# Antibody Fv mutations against SsgA

The target was the sporulation and cell division protein SsgA from Kitasatospora.

Target sequence: MRTCVERHLPVHVFGAAGGRRVMILDYRPFDPYAVRLAFPHAAVTWTVARDLLTAGLAGPAGDGTVRIRPWPNGRIRLAFRGADGTRATVLAPTSALAEFLAATHTLVPRAPNPATRPSPPTRPRSSPPPRT

Starting Fv, with heavy (HC) and light (LC) chains each numbered sequentially: VH: QVQLVQSGAEVKKPGASVKVSCKASGYTFTEYAINWVRQATGQGLEWMGWMYPIDGNTGYAQKFQGRVTMTRNTSISTAYMELSSLRSEDTAVYYCARLPIYKDDDDDDGEGVWGQGTTVTVSS VL: QSVLTQPPSVSAAPGQKVTISCSGSSSNIGSDYVYWYQQLPGTAPKLLIYSNSNRPSGIPDRFSGSKSGTSATLGITGLQTGDEADYYCGTLVLGDDILYVFGGGTKLTVL

Co-folded model of the target and the binder:
């Protein structure tokens, strides 16, 4: 039985299916450089590089499909652009994301050299129930 | 070249409904919310609500809850605002706009674009 | 009563400086970015300042914005007669739903 890290974050979503929502952070040690961001209300899951999320805590990071940056009052902004033109902006608690990332680094430390991959894999897909 | 073009002026009697259209061009219509804002003569801006075209999701100001319906037709890139049970106090210019609800530095060509306004007069 | 409070009017002479205040609360200005709009007589509003202090392309640097705590300020230097307009602040209100609010507006007169 392998240990996973899962956190349920209260978020505000602007755009498609906007309002107060839950974002589920899911990390699996067998896929150590990726984090799954699930949005049950929209039945979608994004796979984002762990290093991208970490960089977004300190300043603007990412590309046209997933962008992450600090936001006022202890928030982090995540902006998603789907291939179908779907746009969503998510405001999440910075401290909760940072605690999640620290927990993942305890399980699998960062590589000693910077990752050579230039972009994280990002892909929207149907939301399976991954944690049961 | 983001542009919002609204339907023409309306004169209505109390108790009727009005439906104002807002045709978008110059961007992917489904990517950004359309906001509706009204302004009575000599008064300030009053936010009525937003509608997100990809799924039709809306958020209405409490004052208009139950009287306003915001919709769209994505095949013609057009948003609509319908206000029912009209009163003389509803006499105003009605605007559609892209307000910068989730603006960042790389979204600036269409943020803050307003339609030309539609005058709705409610008179007995 | 507007959730965001602005003075109803301000005035100053050409070439001078004016500031326009926008007072809110922790649930709006204190939690999110502030936007400023200029409305010239007989026209639709136009975005003047976004994200507290940024100018869209085409807005001269004599227009400035700032935010402190639950208040925001629009500054206009080198006043011109063409700056006579109504000015509105706007921001998000974070609650069960995501909503937007405008200030009551400030009429600027250039004397």
């Amino acid at each position: 039985m392998r240990t996973c890290v899962e956190r349920h974050l209260p978020v505000h979503v602007f755009g498609a299916a906007g309002g107060r929502r839950v974002m589920i952070l899911d990390y699996r040690p067998f896929d150590p450089y990726a984090v799954r961001l699930a949005f049950p209300h929209a039945a979608v899951t994004w796979t984002v590089a762990r290093d991208l999320l970490t960089a977004g805590l300190a300043g603007p990071a990412g590309d046209g499909t997933v962008r992450i940056r600090p936001w006022p009052n202890g928030r982090i902004r995540l902006a998603f652009r789907g291939a179908d033109g779907t746009r969503a902006t998510v405001l999440a608690p910075t401290s909760a994301l940072a605690e999640f990332l620290a927990a993942t680094h305890t399980l699998v430390p960062r590589a000693p050299n910077p990752a050579t991959r230039p972009s994280p894999p990002t892909r929207p897909r149907s939301s399976p129930p991954p944690r049961t | 070249q983001v542009q919002l073009v609204q339907s023409g002026a309306e004169v209505k009697k109390p108790g009727a409904s009005v439906k104002v259209s807002c045709k978008a061009s110059g961007y992917t219509f489904t990517e950004y919310a359309i906001n509706w804002v009204r302004q009575a003569t000599g008064q300030g801006l009053e936010w009525m609500g937003w509608m997100y075209p990809i799924d039709g999701n809306t958020g209405y100001a409490q004052k208009f809850q139950g009287r306003v319906t915001m919709t769209r037709n994505t095949s013609i890139s057009t948003a609509y605002m319908e206000l029912s049970s009209l009163r003389s106090e509803d006499t105003a210019v009605y605007y559609c706009a892209r307000l910068p609800i989730y603006k960042d530095d790389d979204d600036d060509d269409g943020e803050g674009v307003w339609g030309q306004g539609t005058t709705v007069t409610v008179s007995s | 009563q507007s959730v965001l409070t602005q003075p109803p009017s301000v005035s100053a002479a050409p070439g001078q400086k004016v500031t326009i205040s926008c007072s809110g609360s922790s649930s709006n200005i204190g939690s999110d970015y502030v936007y400023w709009y200029q409305q010239l007589p007989g026209t639709a509003p136009k975005l003047l300042i976004y994200s507290n202090s940024n100018r869209p392309s085409g807005i001269p640097d004599r227009f400035s914005g700032s935010k402190s705590g639950t208040s925001a300020t629009l500054g206009i230097t080198g006043l011109q007669t063409g700056d006579e307009a109504d000015y509105y602040c706007g921001t998000l209100v974070l609650g069960d739903d995501i909503l937007y609010v405008f200030g009551g507006g400030t009429k600027l007169t250039v004397l």

All structures and binding outcomes here were computed, with no affinity measurements behind them.

## 1. HC Y102W + HC D107L + LC D32R

HC Tyr102 lay against target Phe14 and Thr89, HC Asp107 formed salt bridges with target Arg81 and Arg87, and LC Asp32 grazed target Trp71. Predicted binding weakened greatly relative to the start, which remained the working design. No reliable complex emerged. Removing two acids and adding a base probably suited this arginine-rich surface poorly.

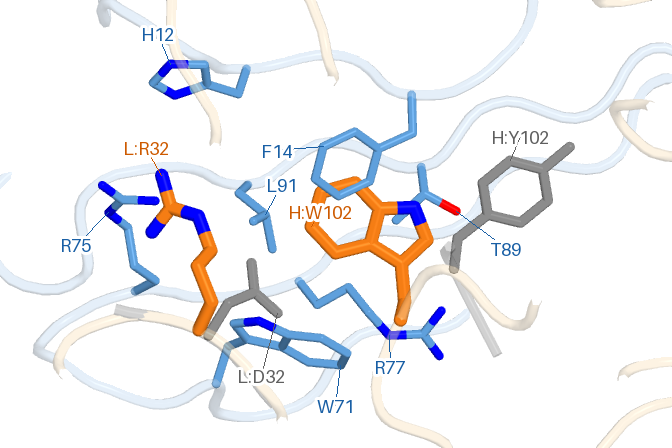
HC Y102W + LC D32R overlaid on the earlier pose near target Phe14, Trp71 and Thr89, with old side chains gray, new ones orange and target residues blue. Dashes in these pictures mark polar contacts in a single prediction; only those that persist from model to model count as bonds in the text.

## 2. HC I54S + LC L92Y

HC Ile54 rested on target Ala16 and Thr86, and LC Leu92 on target Phe14. The candidate looked like a better binder in the prediction and became the working design.

HC Ser54 only brushed target Ala17, while LC Tyr92 still met target Phe14. The Fv shifted, bringing HC Trp50 and HC Tyr52 against target Gly19 and Gly18, and HC Asp55 traded its hydrogen bond to target Ala17 for a salt bridge with target Arg21. This repositioning may explain the gain, though neither mutation was tested alone.

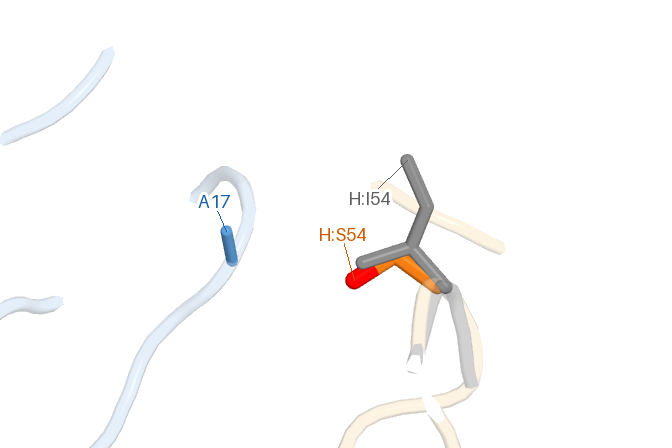
HC I54S beside target Ala17, with the old binder overlaid on the new pose.

## 3. HC S54T + HC D55Q

HC Ser54 had minimal contact with target Ala17, and HC Asp55 paired with target Arg21. Computed binding worsened sharply, and both mutations were dropped. The Fv could not be placed reliably. Losing the charge at HC position 55 was a plausible cause, although threonine's branching may also have mattered.

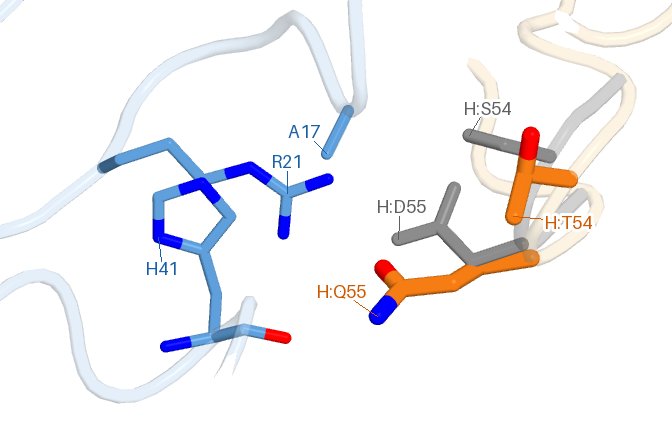
HC S54T + HC D55Q on the earlier pose, near target Ala17 and Arg21.

## 4. HC I101L + LC G95H

HC Ile101 touched target Phe14, and the LC Gly95 backbone hydrogen-bonded to target His12 and Arg20. The prediction was much weaker binding, so the working design stood.

HC Leu101 still reached target Phe14, but LC His95 kept only the bond to target His12, and HC Asp55 lost its salt bridge. Altered branching or histidine's bulk may have disturbed the fit.

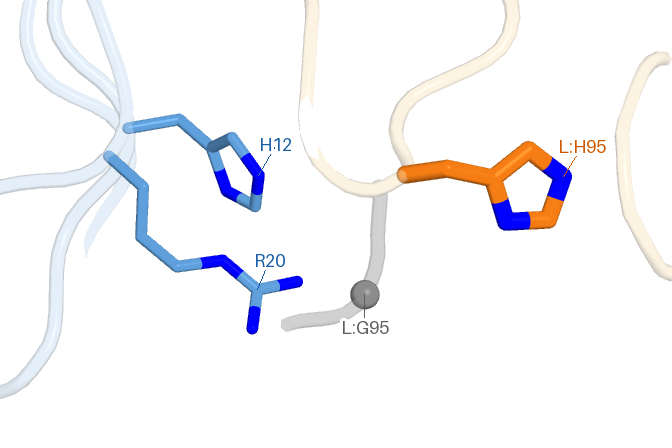
LC G95H with target His12 and Arg20.

## 5. HC Y52L + HC D107S + LC S26R

HC Tyr52 covered target Gly15 and Gly18, HC Asp107 bridged target Arg81 and Arg87, and LC Ser26 had no consistent partner. This candidate was modelled as a far worse binder and set aside. Its placement was uncertain, but it gave up both an acid and a flat ring, which probably suited the exposed glycine backbone.

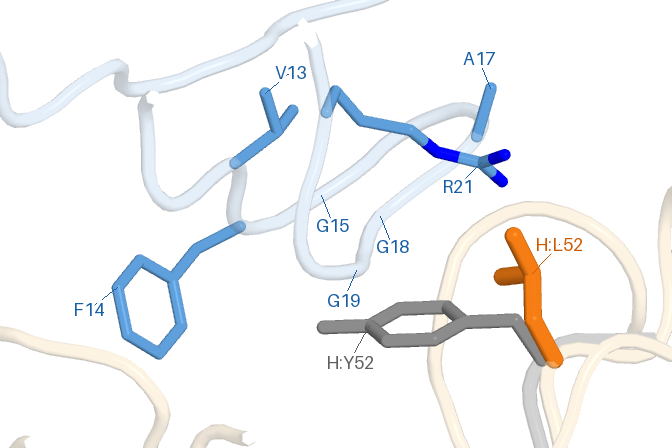
HC Y52L on the earlier pose, near target Gly15 and Gly18.

## 6. HC W50S + HC S54V

HC Trp50 leaned on target Gly19, and HC Ser54 skimmed target Ala17. Predicted binding held about level, and the working design was retained. HC Ser50 made no lasting contact, whereas HC Val54 nestled against target Ala16 and Ala17. That small hydrophobic gain may have offset the lost ring.

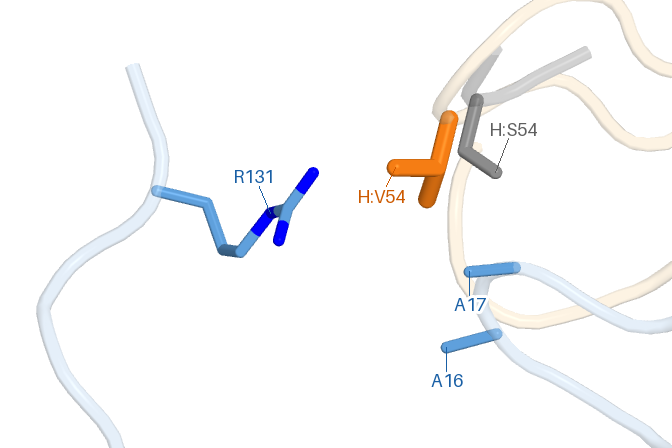
HC S54V with target Ala16 and Ala17.

## 7. HC N57Q + HC D105N + LC I98W

HC Asn57 hydrogen-bonded to the target Gly18 backbone, HC Asp105 paired with target Arg69, and LC Ile98 sat against target His12, Phe14 and Gly19. Computed binding weakened greatly, and nothing was kept. No dependable structure resulted. A longer amide, a lost charge or crowding by tryptophan could each have contributed.

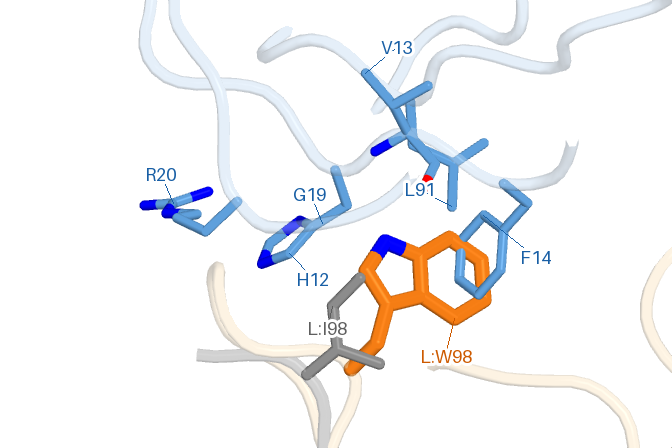
LC I98W on the earlier pose, near target His12, Phe14 and Gly19.

## 8. HC Y52F + LC I98L

HC Tyr52 contacted target Gly15 and Gly18, and LC Ile98 target His12, Phe14 and Gly19. The candidate looked like a much worse binder in the model and was discarded. Both mutations were conservative, removing a hydroxyl and moving a branch, and no trustworthy contacts were available to explain the drop.

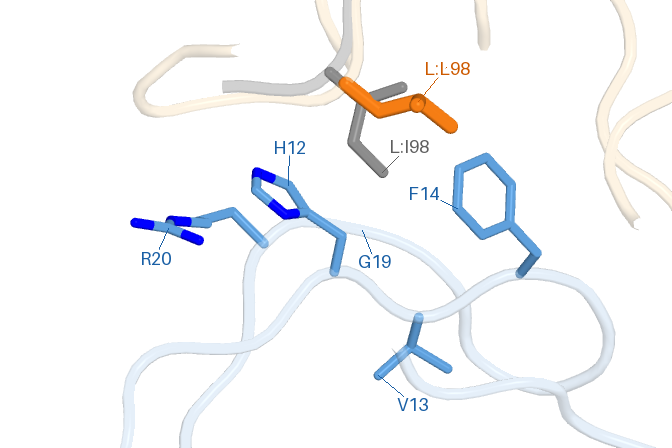
LC I98L on the earlier pose, near target His12 and Phe14.

## 9. HC Y102L + LC Y92L + LC G95N

HC Tyr102 lay on target Phe14, Trp71 and Leu91, its backbone bonding to target Thr89. LC Tyr92 touched target Phe14, and the LC Gly95 backbone bonded to target His12 and Arg20. Predicted binding improved, and all three mutations entered the working design.

In a shifted pose, HC Leu102 fitted against target Phe14, Trp71, Thr89 and Leu91, with a backbone hydrogen bond to target Arg77. The restored LC Leu92 had no stable contact, and LC Asn95 retained the bond to target His12. HC Asp55 lost its salt bridge, but HC Glu31 gained bridges to target Arg81 and Arg87. Leucine plausibly suited this largely hydrophobic patch, though its contribution was not isolated.

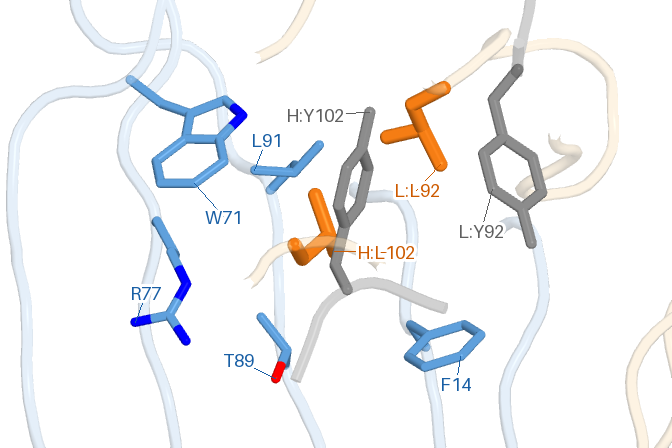
HC Y102L + LC Y92L with target Phe14, Trp71, Arg77, Thr89 and Leu91.

## 10. LC D32N + LC D97S

LC Asp32 lightly touched target Trp71, Pro72 and Arg75, and LC Asp97 grazed target Gly19. The prediction was far weaker binding, leaving the working design unchanged.

LC Asn32 brushed only target Arg75, LC Ser97 had no regular partner, and the Fv moved, separating HC Tyr32 from target Arg87. Such faint original contacts explained little, but the acids may have supplied longer-range attraction.

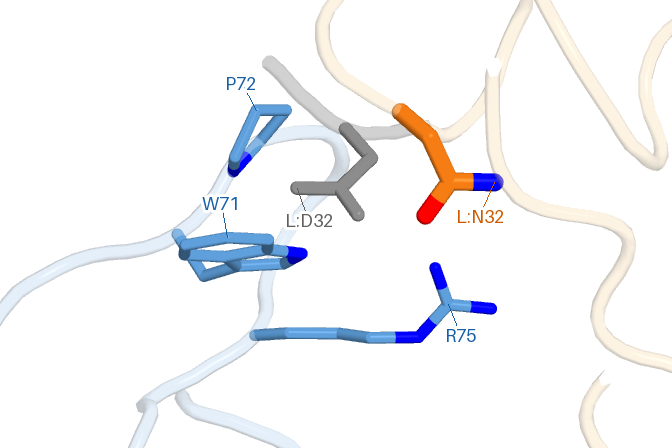
LC D32N with target Trp71, Pro72 and Arg75.

## 11. HC E31T + HC D107E

HC Glu31 bridged target Arg81 and Arg87 and touched target Gly85, while HC Asp107 now paired with target Arg67 and Arg77. The candidate was modelled as a much poorer binder and was not adopted.

The pose changed, with HC Thr31 bonding backbone to backbone with target Ala16, and HC Glu107 merely resting on target Arg87. Losing salt bridges at both positions was the likely cost.

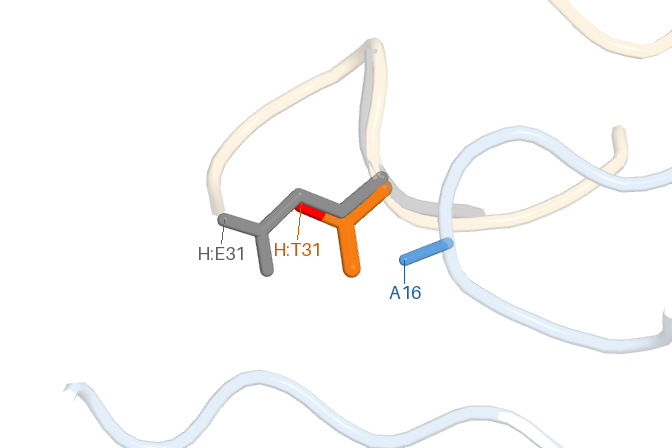
HC E31T beside target Ala16, with the old binder overlaid on the new pose.

## 12. HC N57I + HC K103D

HC Asn57 bonded to the target Gly18 backbone, and HC Lys103 just reached target Trp71. Computed binding worsened greatly, and the pair was dropped. No credible pose emerged. Isoleucine's side chain cannot hydrogen-bond, which may have mattered, as may the charge reversal beside a run of HC aspartates.

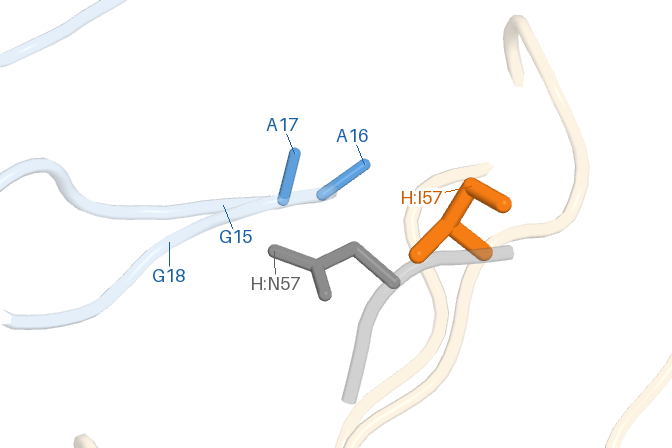
HC N57I with target Gly15 through Gly18.

## 13. HC Y52F + LC S26M

HC Tyr52 lay against target Gly15, Ala16 and Arg87, hydrogen-bonding to that arginine's backbone, while LC Ser26 lacked a steady partner. Predicted binding improved, making this the working design.

HC Phe52 stayed on target Gly15 and Ala16, LC Met26 reached target Asn73, and the LC Ser31 backbone gained a bond to target Trp71. The added LC contacts may have outweighed the lost hydroxyl. This also cast suspicion on LC I98L in candidate 8, although the backgrounds differed.

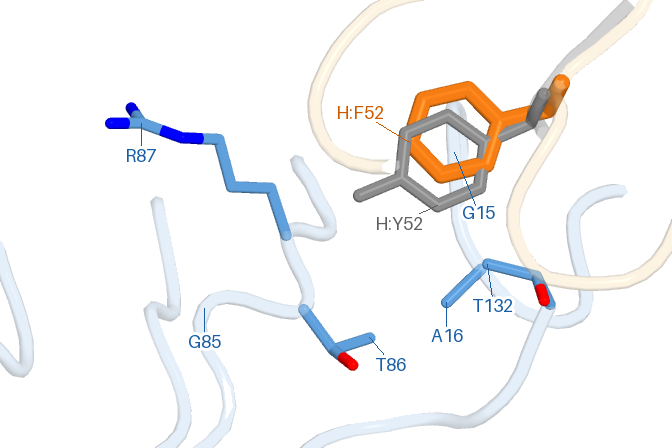
HC Y52F with target Gly15, Ala16 and Arg87.

## 14. HC N57I + HC D107Q + LC D96K

HC Asn57 bonded to target Gly18, HC Asp107 no longer had a consistent contact, and LC Asp96 paired with target Arg20. The candidate looked like a far worse binder computationally and was discarded. Its pose was unresolved. The lost hydrogen bond and a lysine facing an arginine were plausible causes.

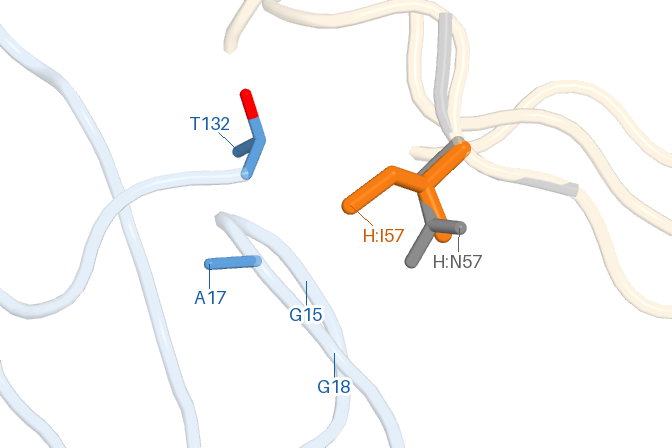
HC N57I on the earlier pose, near target Ala17 and Gly18.

## 15. HC E31Y + HC S54R

HC Glu31 paired with target Arg81 and Arg87 and touched target Gly85, while HC Ser54 grazed target Thr132. Predicted binding roughly held, and the working design stayed. HC Tyr31 lay on target Gly85 and Arg87 without salt bridges, while HC Arg54 formed a salt bridge and a hydrogen bond with target Asp84, possibly compensating.

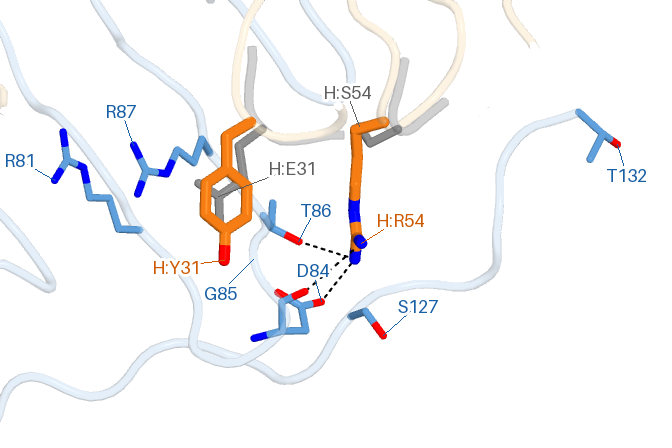
HC E31Y + HC S54R with target Arg81, Asp84, Gly85 and Arg87.

## Final design and target preferences

Candidate 13 was the best overall, predicted to bind far better than the start. It carried HC Y52F + HC I54S + HC Y102L + LC S26M + LC G95N.

Final sequence: VH: QVQLVQSGAEVKKPGASVKVSCKASGYTFTEYAINWVRQATGQGLEWMGWMFPSDGNTGYAQKFQGRVTMTRNTSISTAYMELSSLRSEDTAVYYCARLPILKDDDDDDGEGVWGQGTTVTVSS VL: QSVLTQPPSVSAAPGQKVTISCSGSMSNIGSDYVYWYQQLPGTAPKLLIYSNSNRPSGIPDRFSGSKSGTSATLGITGLQTGDEADYYCGTLVLNDDILYVFGGGTKLTVL

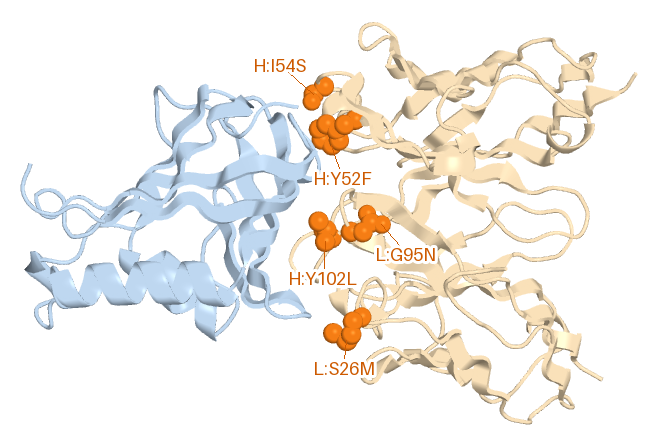
The final complex, with the target pale blue, the binder pale orange and side chains differing from the start as orange spheres.

The predictions favored hydrophobic cover for target Phe14 from HC Ala33, HC Trp50, HC Ile101 and LC Ile98, with HC Leu102 against target Trp71 and Leu91. Along the target's Gly15 to Gly18 loop, they favored an aromatic ring at HC position 52 and hydrogen bonds from HC Asp55 and HC Asn57. Acids suited the target's arginines, notably HC Glu31, HC Asp104 and LC Asp96, while HC position 54 accepted varied side chains.

The predictions generally disfavored removing acids, even those with little direct contact, and replacing HC Asn57, HC Ile101 or LC Ile98. Because every candidate combined mutations, these preferences remain inferences.